The target is a DUF2384 domain-containing protein from Pseudomonadota.

Target sequence: MATPTPAPSASPRHIPDLSLEATRAGLTEAALEAFVRLSDIWRITSRQASSLLGEPDRTWFRIKAREWKGTLSQDALTRVSALVGVYKGLHLLFSDPLADEWVRRPNADPLFNGLTPIDFMIKGGIPAMLETRGYVDALRGGL

Starting nanobody, numbered sequentially along the chain: QVQLQESGGGLVQPGGSLRLSCAASGTDFSSTMMGWYRQAPGKERELVASITGAGSTNYAESVEGRFTISRDNVKNTLYLQMNSLKPEDTAMYYCRDFFYGSWGQGTQVTVSS

A model of the two together, with the target as the first chain:
């Protein structure tokens, strides 16, 4: 009773269109909840958190207080996505509590050159966040 | 600060064996992931084997079945047992602490051909 095999359709490769505010609005609440939790887990300062998110300190305070009602930019969503990827990769590599401490410890690898990964990512912005995610993935994936 | 010191390299004939050691200090060795890398002249450094704090291991395809990574958490020492050595295994071998990003100074392995 099975019909003939249909022609293969392309796998869905749907990248959300983050240039659209409606798309970003749909993602903002979950991204903020993820980032707020991540900032607590990593035990970073409010200044570090606002810098990682790419938002002013006053916006970060409103986000933490659950009083901010805006829509995250594409850049901010990209930052959160990269940082969550770093977190997930760390928990595949290290046991607790080291997985949650890694970003705050100076790292001797030439990529970080003695900076903490947090400071490296703050200084370099999105490119450094993606490099950090790639670094962590390569520790596991290049195995 | 973490310090890593490799030893056990040397000259060996094809088909022979060597055991590399890496003494680690200044870290909680039992919780960190460790690995061995190698670098032949003119080539990029490549991962050979790794071991997590929990003891899970992984190997490059080129060495699987021939090399065995292990750790001794009491002595804070990482090991690489290398069997059935081939000329293409000739390289400087480095120990790495994945958590702190520290590297050892390296120990030379030369498989004569």
């Amino acid at each position: 009773m099975a019909t003939p095999t249909p022609a293969p359709s392309a796998s869905p490769r749907h990248i959300p269109d983050l240039s659209l505010e409606a798309t970003r609005a749909g993602l903002t609440e979950a991204a903020l909840e993820a980032f707020v939790r991540l900032s607590d887990i990593w035990r970073i300062t409010s200044r570090q958190a606002s810098s990682l998110l790419g938002e002013p300190d006053r916006t970060w305070f409103r986000i933490k207080a659950r009083e901010w009602k805006g829509t995250l930019s594409q850049d901010a969503l990209t930052r959160v996505s990269a940082l969550v990827g770093v977190y997930k990769g760390l928990h595949l590599l290290f046991s607790d509590p080291l997985a949650d401490e890694w970003v705050r410890r100076p790292n001797a690898d030439p990529l970080f050159n003695g900076l903490t990964p947090i400071d490296f990512m703050i200084k370099g912005g999105i490119p450094a966040m993606l490099e950090t995610r790639g670094y962590v993935d390569a520790l596991r994936g290049g195995l | 600060q973490v310090q890593l010191q490799e030893s056990g390299g040397g000259l060996v004939q094809p088909g022979g064996s060597l055991r590399l050691s890496c003494a680690a200090s200044g870290t909680d060795f039992s919780s960190t992931m460790m690995g061995w890398y190698r670098q032949a002249p003119g080539k990029e450094r490549e991962l050979v084997a790794s071991i997590t704090g929990a003891g899970s291991t992984n190997y490059a395809e080129s060495v699987e079945g021939r090399f065995t990574i292990s750790r001794d958490n009491v002595k804070n020492t990482l090991y690489l047992q290398m069997n059935s050595l081939k000329p293409e295994d000739t390289a400087m071998y480095y120990c790495r602490d994945f958590f702190y990003g520290s590297w050892g100074q390296g120990t030379q392995v030369t498989v004569s051909s």

All structures and binding outcomes here were computed by a model, and none was measured.

The first step made two substitutions in the binder, Ser31Asp in CDR1 and Asn58Arg in CDR2, and the result scored above the starting design. Ser31 had rested against the target's Leu98, which the aspartate only grazed. Arg58 still packed on the target's Leu143 but lost the hydrogen bond that the asparagine had made to its backbone. These thinner contacts do not explain the gain. The pair was carried forward as the current lead.

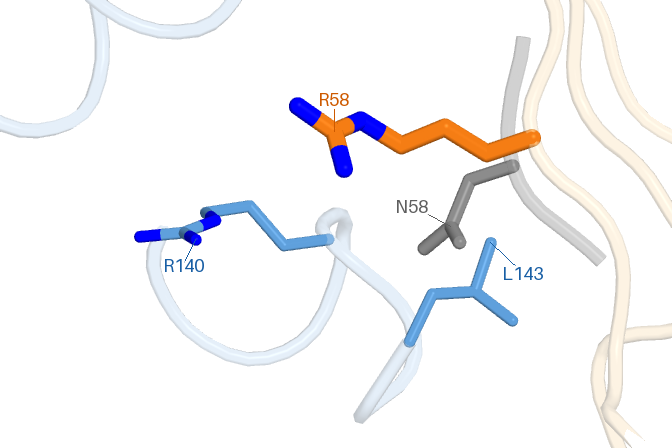
Asn58Arg beside the target's Arg140 and Leu143, with the old side chain in gray, the new one in orange and target residues in blue. These views use one predicted model apiece and draw its polar contacts as dashes; the discussion ignores those that don't recur across predictions.

Thr32Ser in CDR1 and Gly101Gln in CDR3 together outperformed the current lead in silico, and both were kept. Gly101 had offered only a backbone hydrogen bond to the target's Asp109. The glutamine packed against Asn107 and Asp109 and bonded to the backbone of Ala108, while Ser32 lightly touched the target's Leu93, Phe94 and Leu98.

The whole pose also shifted. CDR3 gave up hydrogen bonds to the target's Trp102 and Tyr135 and a backbone pairing with Ala108. In exchange, the binder's Asp28 settled on Leu98 and its Asp31 formed hydrogen bonds with Ser95. The benefit may have come from this reseating as much as from either side chain.

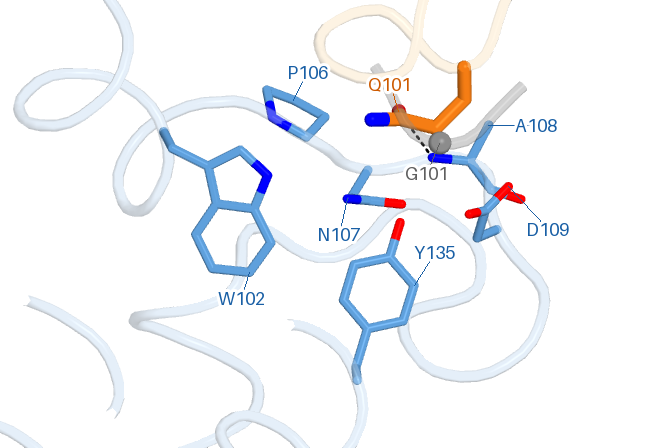
Gly101Gln with the target's Asn107, Ala108 and Asp109 and nearby residues.

Asp31Glu with Phe99Asn scored far below the current lead, and the model could not place the variant on the target with confidence. Phe99, in CDR3, had been nestled among the target's Phe94, Leu98, Glu101, Trp102 and Arg105. A small polar amide is a poor replacement for a ring in such greasy surroundings, so this was the likelier cause, though the longer acid at 31 may have contributed.

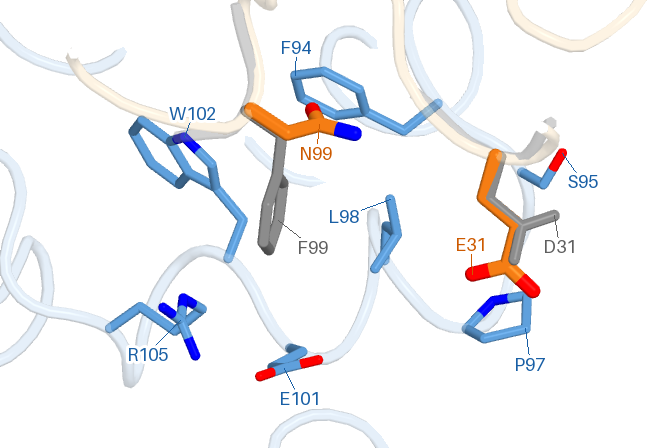
Phe99Asn and Asp31Glu laid onto the earlier design's pose, near the target's Phe94, Ser95, Leu98 and Trp102.

Tyr100Arg, in CDR3, underperformed the current lead in silico. The tyrosine had packed against the target's Arg105, whereas the arginine only brushed that residue and Leu98. An aromatic ring can lie comfortably along an arginine side chain, and exchanging it for a second positive charge probably made a poorer match.

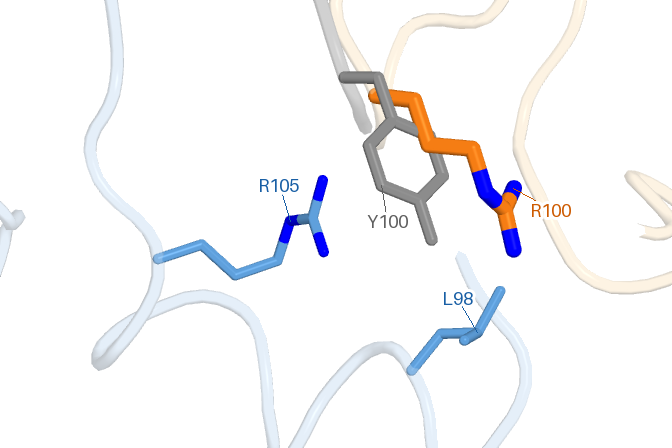
Tyr100Arg next to the target's Leu98 and Arg105.

Two CDR2 substitutions, Ser50Leu and Gly53Val, gave a design that scored well below the current lead. Leu50 made fuller contact with the target's Leu143, and Val53 packed on Leu93 and Phe94. However, the backbone hydrogen bond from Gly53 to Leu93 disappeared, and one formed from the binder's Met33 instead. A branched side chain may have crowded this close approach, but its effect cannot be separated from that of Leu50.

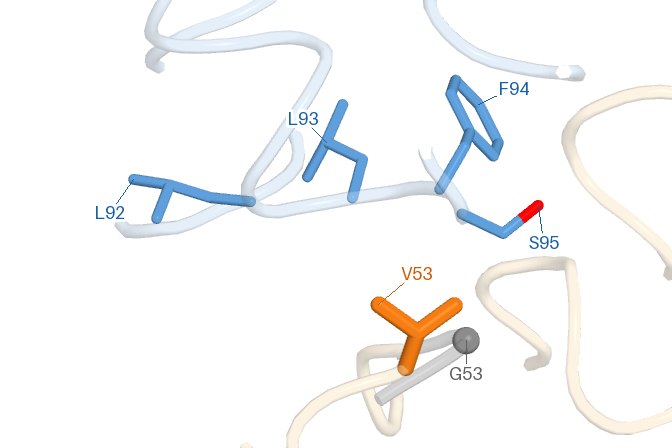
Gly53Val against the target's Leu92, Leu93, Phe94 and Ser95.

Gly53Ala on its own scored above the current lead and took its place. Alanine preserved the backbone hydrogen bond to the target's Leu93 and added packing against Phe94 and Ser95. A single methyl group seems to have been enough to fill the available space without disturbing the backbone pairing.

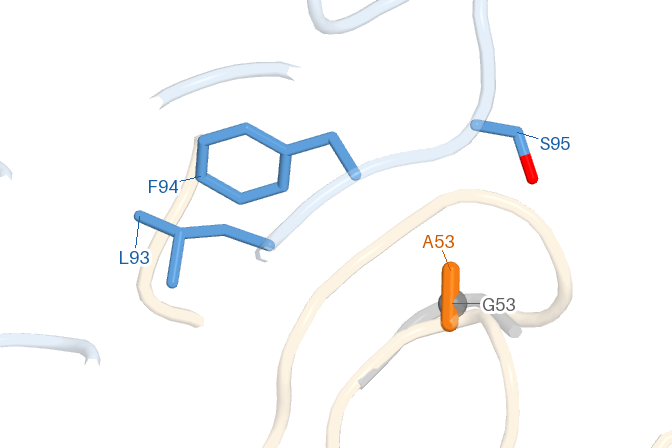
Gly53Ala with the target's Leu93, Phe94 and Ser95.

Asp31Ser, which restored the starting residue, scored about level with the current lead and was not adopted. Like the aspartate, serine made backbone and side-chain hydrogen bonds to the target's Ser95 and packed on Leu98. It also bonded to the backbone of Asp96. In this pose, a short polar side chain appeared sufficient, with no need for a negative charge.

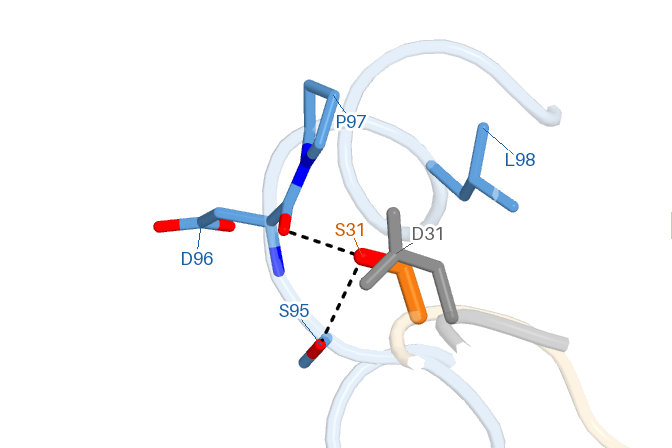
Asp31Ser alongside the target's Ser95, Asp96, Pro97 and Leu98.

The combination of Ala53Val and Arg58Ser underperformed in silico. Valine again packed on the target's Leu93 and Phe94, and again position 53 lost its backbone hydrogen bond. In the current lead, Arg58 bonded to the backbone of the target's Arg140, despite their like charges, and lay against Leu143. Serine made only glancing contact there. Either loss could account for the decline.

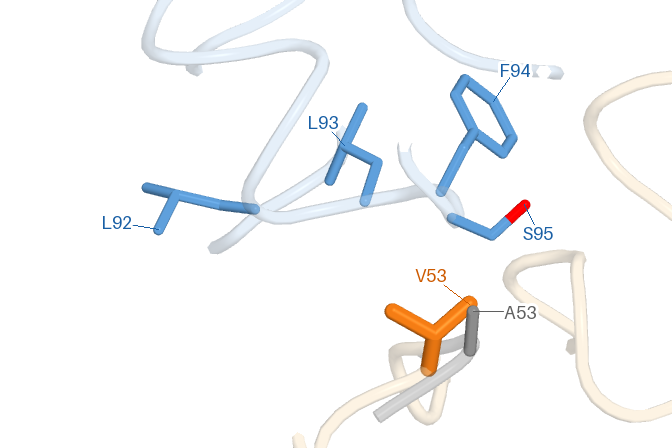
Ala53Val beside the target's Leu92, Leu93, Phe94 and Ser95.

Phe98Trp and Phe99Asn, neighbors in CDR3, scored far below the current lead and left no reliable model of the complex. Phe98 had packed on the target's Leu139, and tryptophan may have been too large for that spot. Both designs carrying Asn99 had now lost a dependable pose, which pointed toward the missing ring at 99, although neither tested it alone.

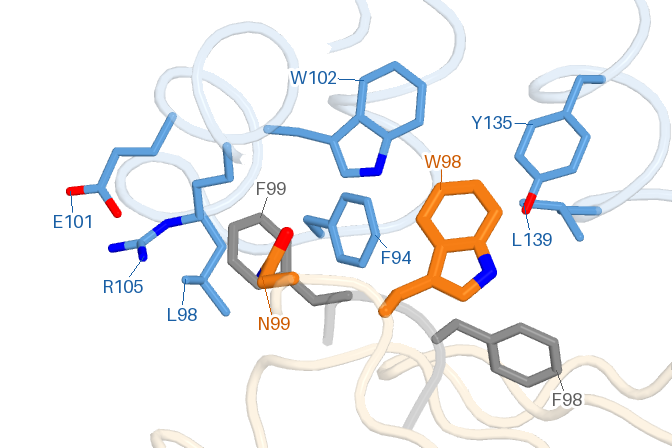
Phe99Asn and Phe98Trp with the target's Phe94, Leu98, Trp102, Arg105 and Leu139.

With Ser56Asp in CDR2, the design scored roughly the same as the current lead, which stayed in place. Serine had only skimmed the target's Arg140, and aspartate formed a salt bridge with it. An ion pair can look attractive yet add little, perhaps because both charges must give up favorable contact with water to form it.

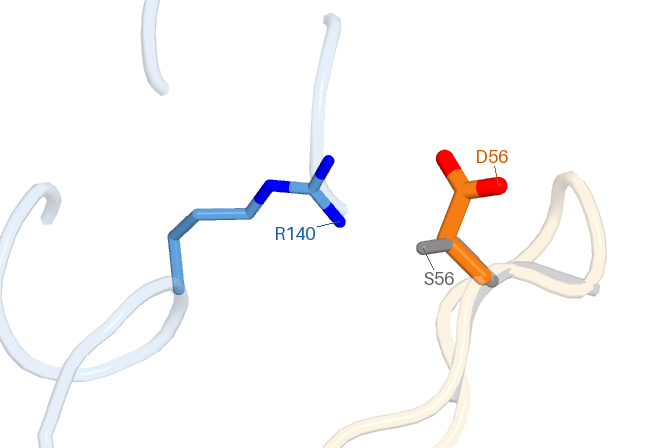
Ser56Asp and the target's Arg140.

Met33Trp, in CDR1, underperformed by a wide margin in silico. Tryptophan touched the same target residues as methionine, namely Leu93, Phe94 and Leu139, but the binder's Phe98 lost its packing on Leu139. The rigid double ring probably competed for space that the slender, flexible methionine had shared with Phe98. The binder's Gln101 gained hydrogen bonds to the target's Asn107 and Asp109, but these did not make up the difference.

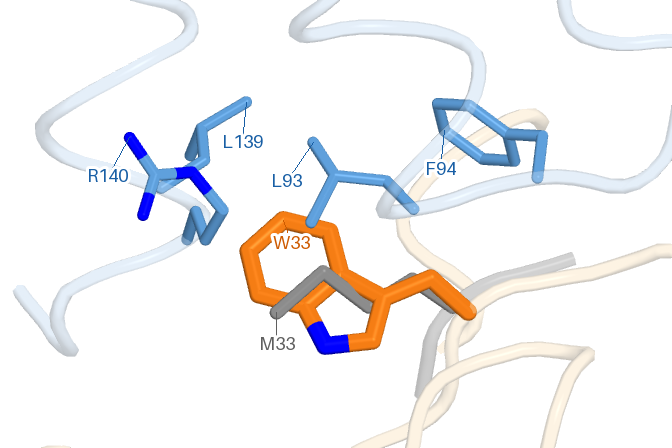
Met33Trp among the target's Leu93, Phe94, Leu139 and Arg140.

Ser50Gly paired with Tyr100Lys scored below the current lead. Position 50 had only a faint contact with the target's Leu143 before and after, while Lys100 lost most of the tyrosine's contact with Arg105. This echoed the result with arginine at 100 and suggested that a positive charge suits the site less well than a ring, though the glycine may also have mattered.

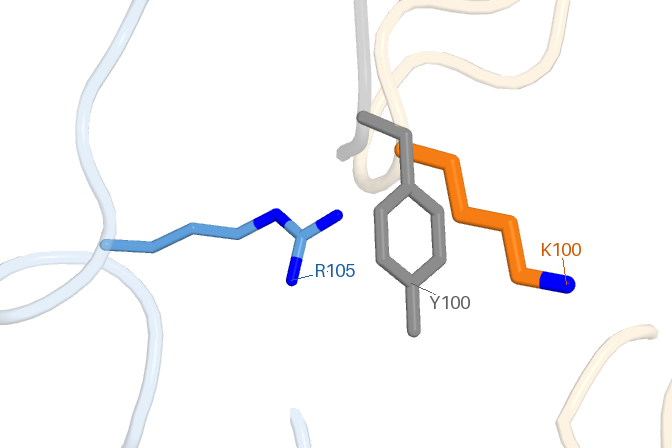
Tyr100Lys next to the target's Arg105.

Asp31Glu with Phe99Leu scored a long way below the current lead. Glu31 retained the aspartate's contacts with the target's Ser95 and Leu98. Leu99 still reached Phe94, Leu98 and Arg105 but no longer packed on Glu101 or Trp102, and the binder's Tyr100 came away from Arg105. Hydrophobicity alone therefore seemed insufficient at 99, where the reach and flat face of phenylalanine may count. A cost from Glu31 could not be excluded.

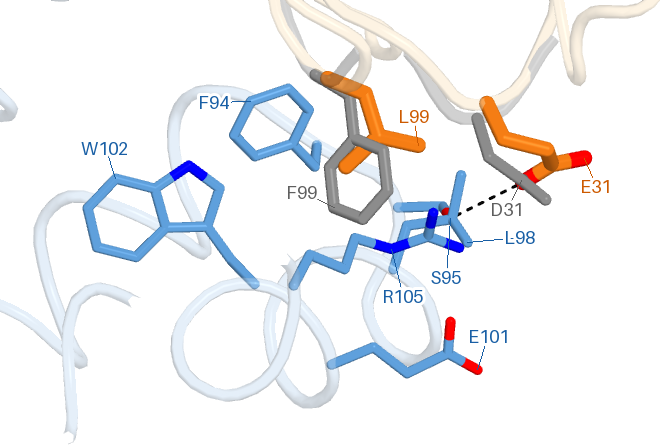
Phe99Leu and Asp31Glu with the target's Phe94, Ser95, Leu98, Glu101, Trp102 and Arg105.

Ser32Val and Ala53Leu together heavily underperformed the current lead in silico. Val32 packed on the target's Phe94, and Leu53 on Leu93, Phe94 and Ser95. Those contacts came with the loss of the backbone bond at 53, the side-chain bond from the binder's Asp31 to Ser95, and the packing of its Met33 on Leu93 and Phe94. Extra bulk apparently disrupted a fit that the smaller residues had allowed.

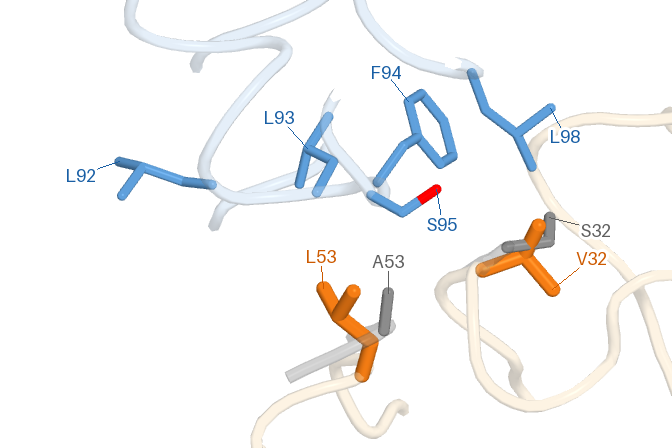
Ala53Leu and Ser32Val around the target's Leu93, Phe94, Ser95 and Leu98.

Ser56Ala with Arg58Phe scored on a par with the current lead and was not carried forward. Ala56 made no lasting contact. Phe58 packed on the target's Arg140 and Gly141, and the binder's Ser50 took over the hydrogen bond to the Arg140 backbone. The binder's framework residue Leu47 moved from Leu143 to Gly141. This end of the target seemed able to accept more than one arrangement.

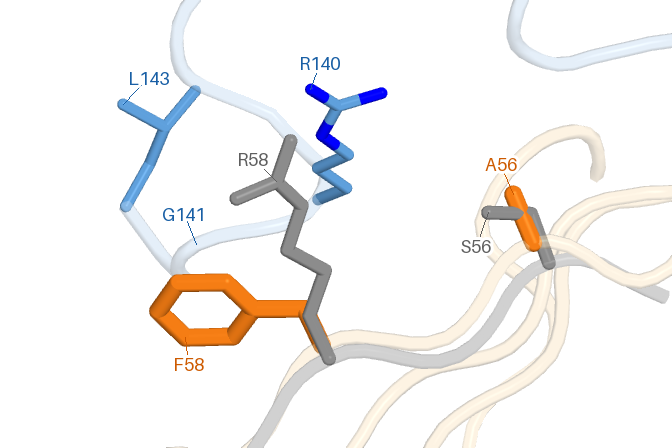
Arg58Phe and Ser56Ala near the target's Arg140, Gly141 and Leu143.

Ser56Ala and Thr57Ile, both in CDR2, scored much like the current lead, which was retained. Position 56 lost its faint touch on the target's Arg140, and neither threonine nor isoleucine at 57 engaged the target consistently. The result fitted two positions lying at or beyond the rim of the interface.

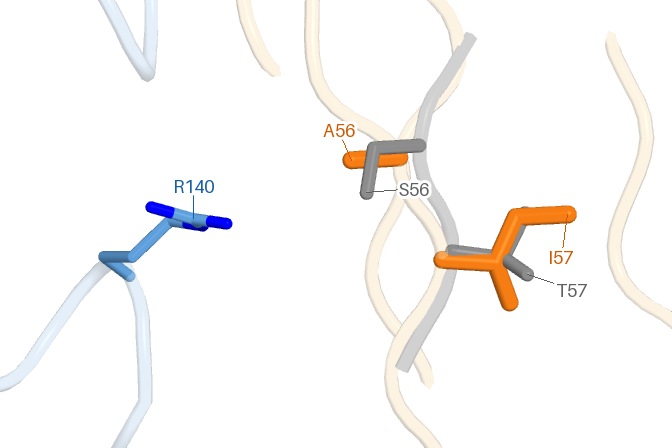
Ser56Ala and Thr57Ile with the target's Arg140.

In CDR3, Arg96Lys combined with Gln101Phe scored far below the current lead. Arg96 had formed a salt bridge with the target's Asp109, but lysine held no stable contact, perhaps because it is shorter and lacks arginine's broad hydrogen-bonding tip. Phe101 packed on the target's Ala108 and Asp109 but could not replace the glutamine's bond to the Ala108 backbone. Two polar links to the same target loop went at once, so their separate worth remained unknown.

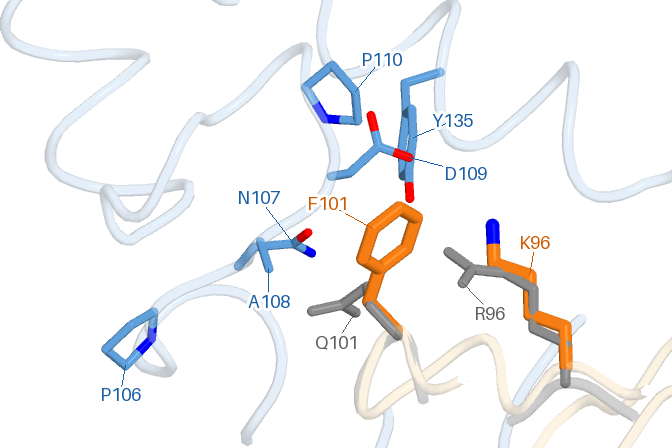
Gln101Phe and Arg96Lys beside the target's Asn107, Ala108, Asp109 and Tyr135.

Ser32Trp with Phe98Leu markedly underperformed in silico. Despite its size, Trp32 only grazed the target's Phe94 and Leu98, and the leucine at binder position 98 kept little of the phenylalanine's contact with Leu139. The binder's Asp28, Ala53 and Gln101 each lost packing too. Crowding at 32, underfilling at 98, or both may have loosened the interface.

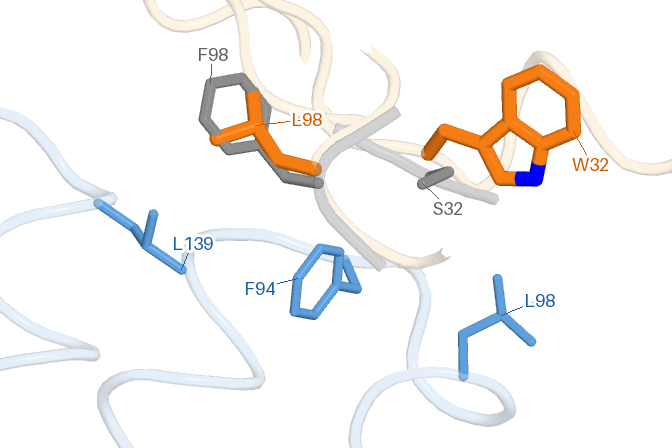
Phe98Leu and Ser32Trp with the target's Phe94, Leu98 and Leu139.

The best design overall was the one reached with Gly53Ala, which also carried Ser31Asp, Thr32Ser, Asn58Arg and Gly101Gln. It scored far above the starting nanobody, and its interface was predicted with confidence.

Final sequence: QVQLQESGGGLVQPGGSLRLSCAASGTDFSDSMMGWYRQAPGKERELVASITAAGSTRYAESVEGRFTISRDNVKNTLYLQMNSLKPEDTAMYYCRDFFYQSWGQGTQVTVSS

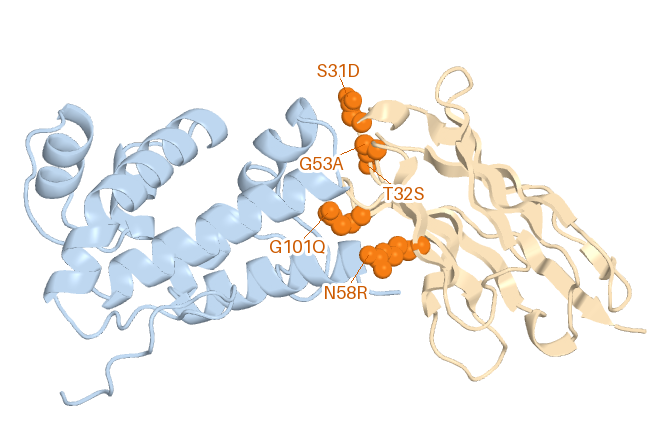
The final complex, with the target in pale blue, the binder in pale orange and the side chains that differ from the start as orange spheres.

Taken together, the predictions favored a binder that fitted closely over the target's hydrophobic Leu93, Phe94, Leu98, Trp102 and Leu139. Phenylalanine at binder position 99 appeared central, with a flexible methionine at 33 and phenylalanine at 98 sharing Leu139. Near the target's Leu93 to Ser95, the preference was for small residues: alanine at 53, serine at 32, and aspartate or serine at 31 to hydrogen-bond with Ser95. On the polar side, the predictions favored tyrosine at 100 against Arg105, arginine at 96 for the salt bridge to Asp109, and glutamine at 101 along Asn107 to Asp109. Positions 56 and 57 were permissive, and 58 accepted either arginine or phenylalanine.

The changes to avoid, by the same predictions, were tryptophan at 33, a positive charge at 100, loss of the ring at 99, and anything larger than alanine at 53, though the last two were only seen alongside other substitutions. Added contacts did little for predicted binding when they lay at the rim, and tended to accompany poorer results when they displaced existing packing or backbone hydrogen bonds.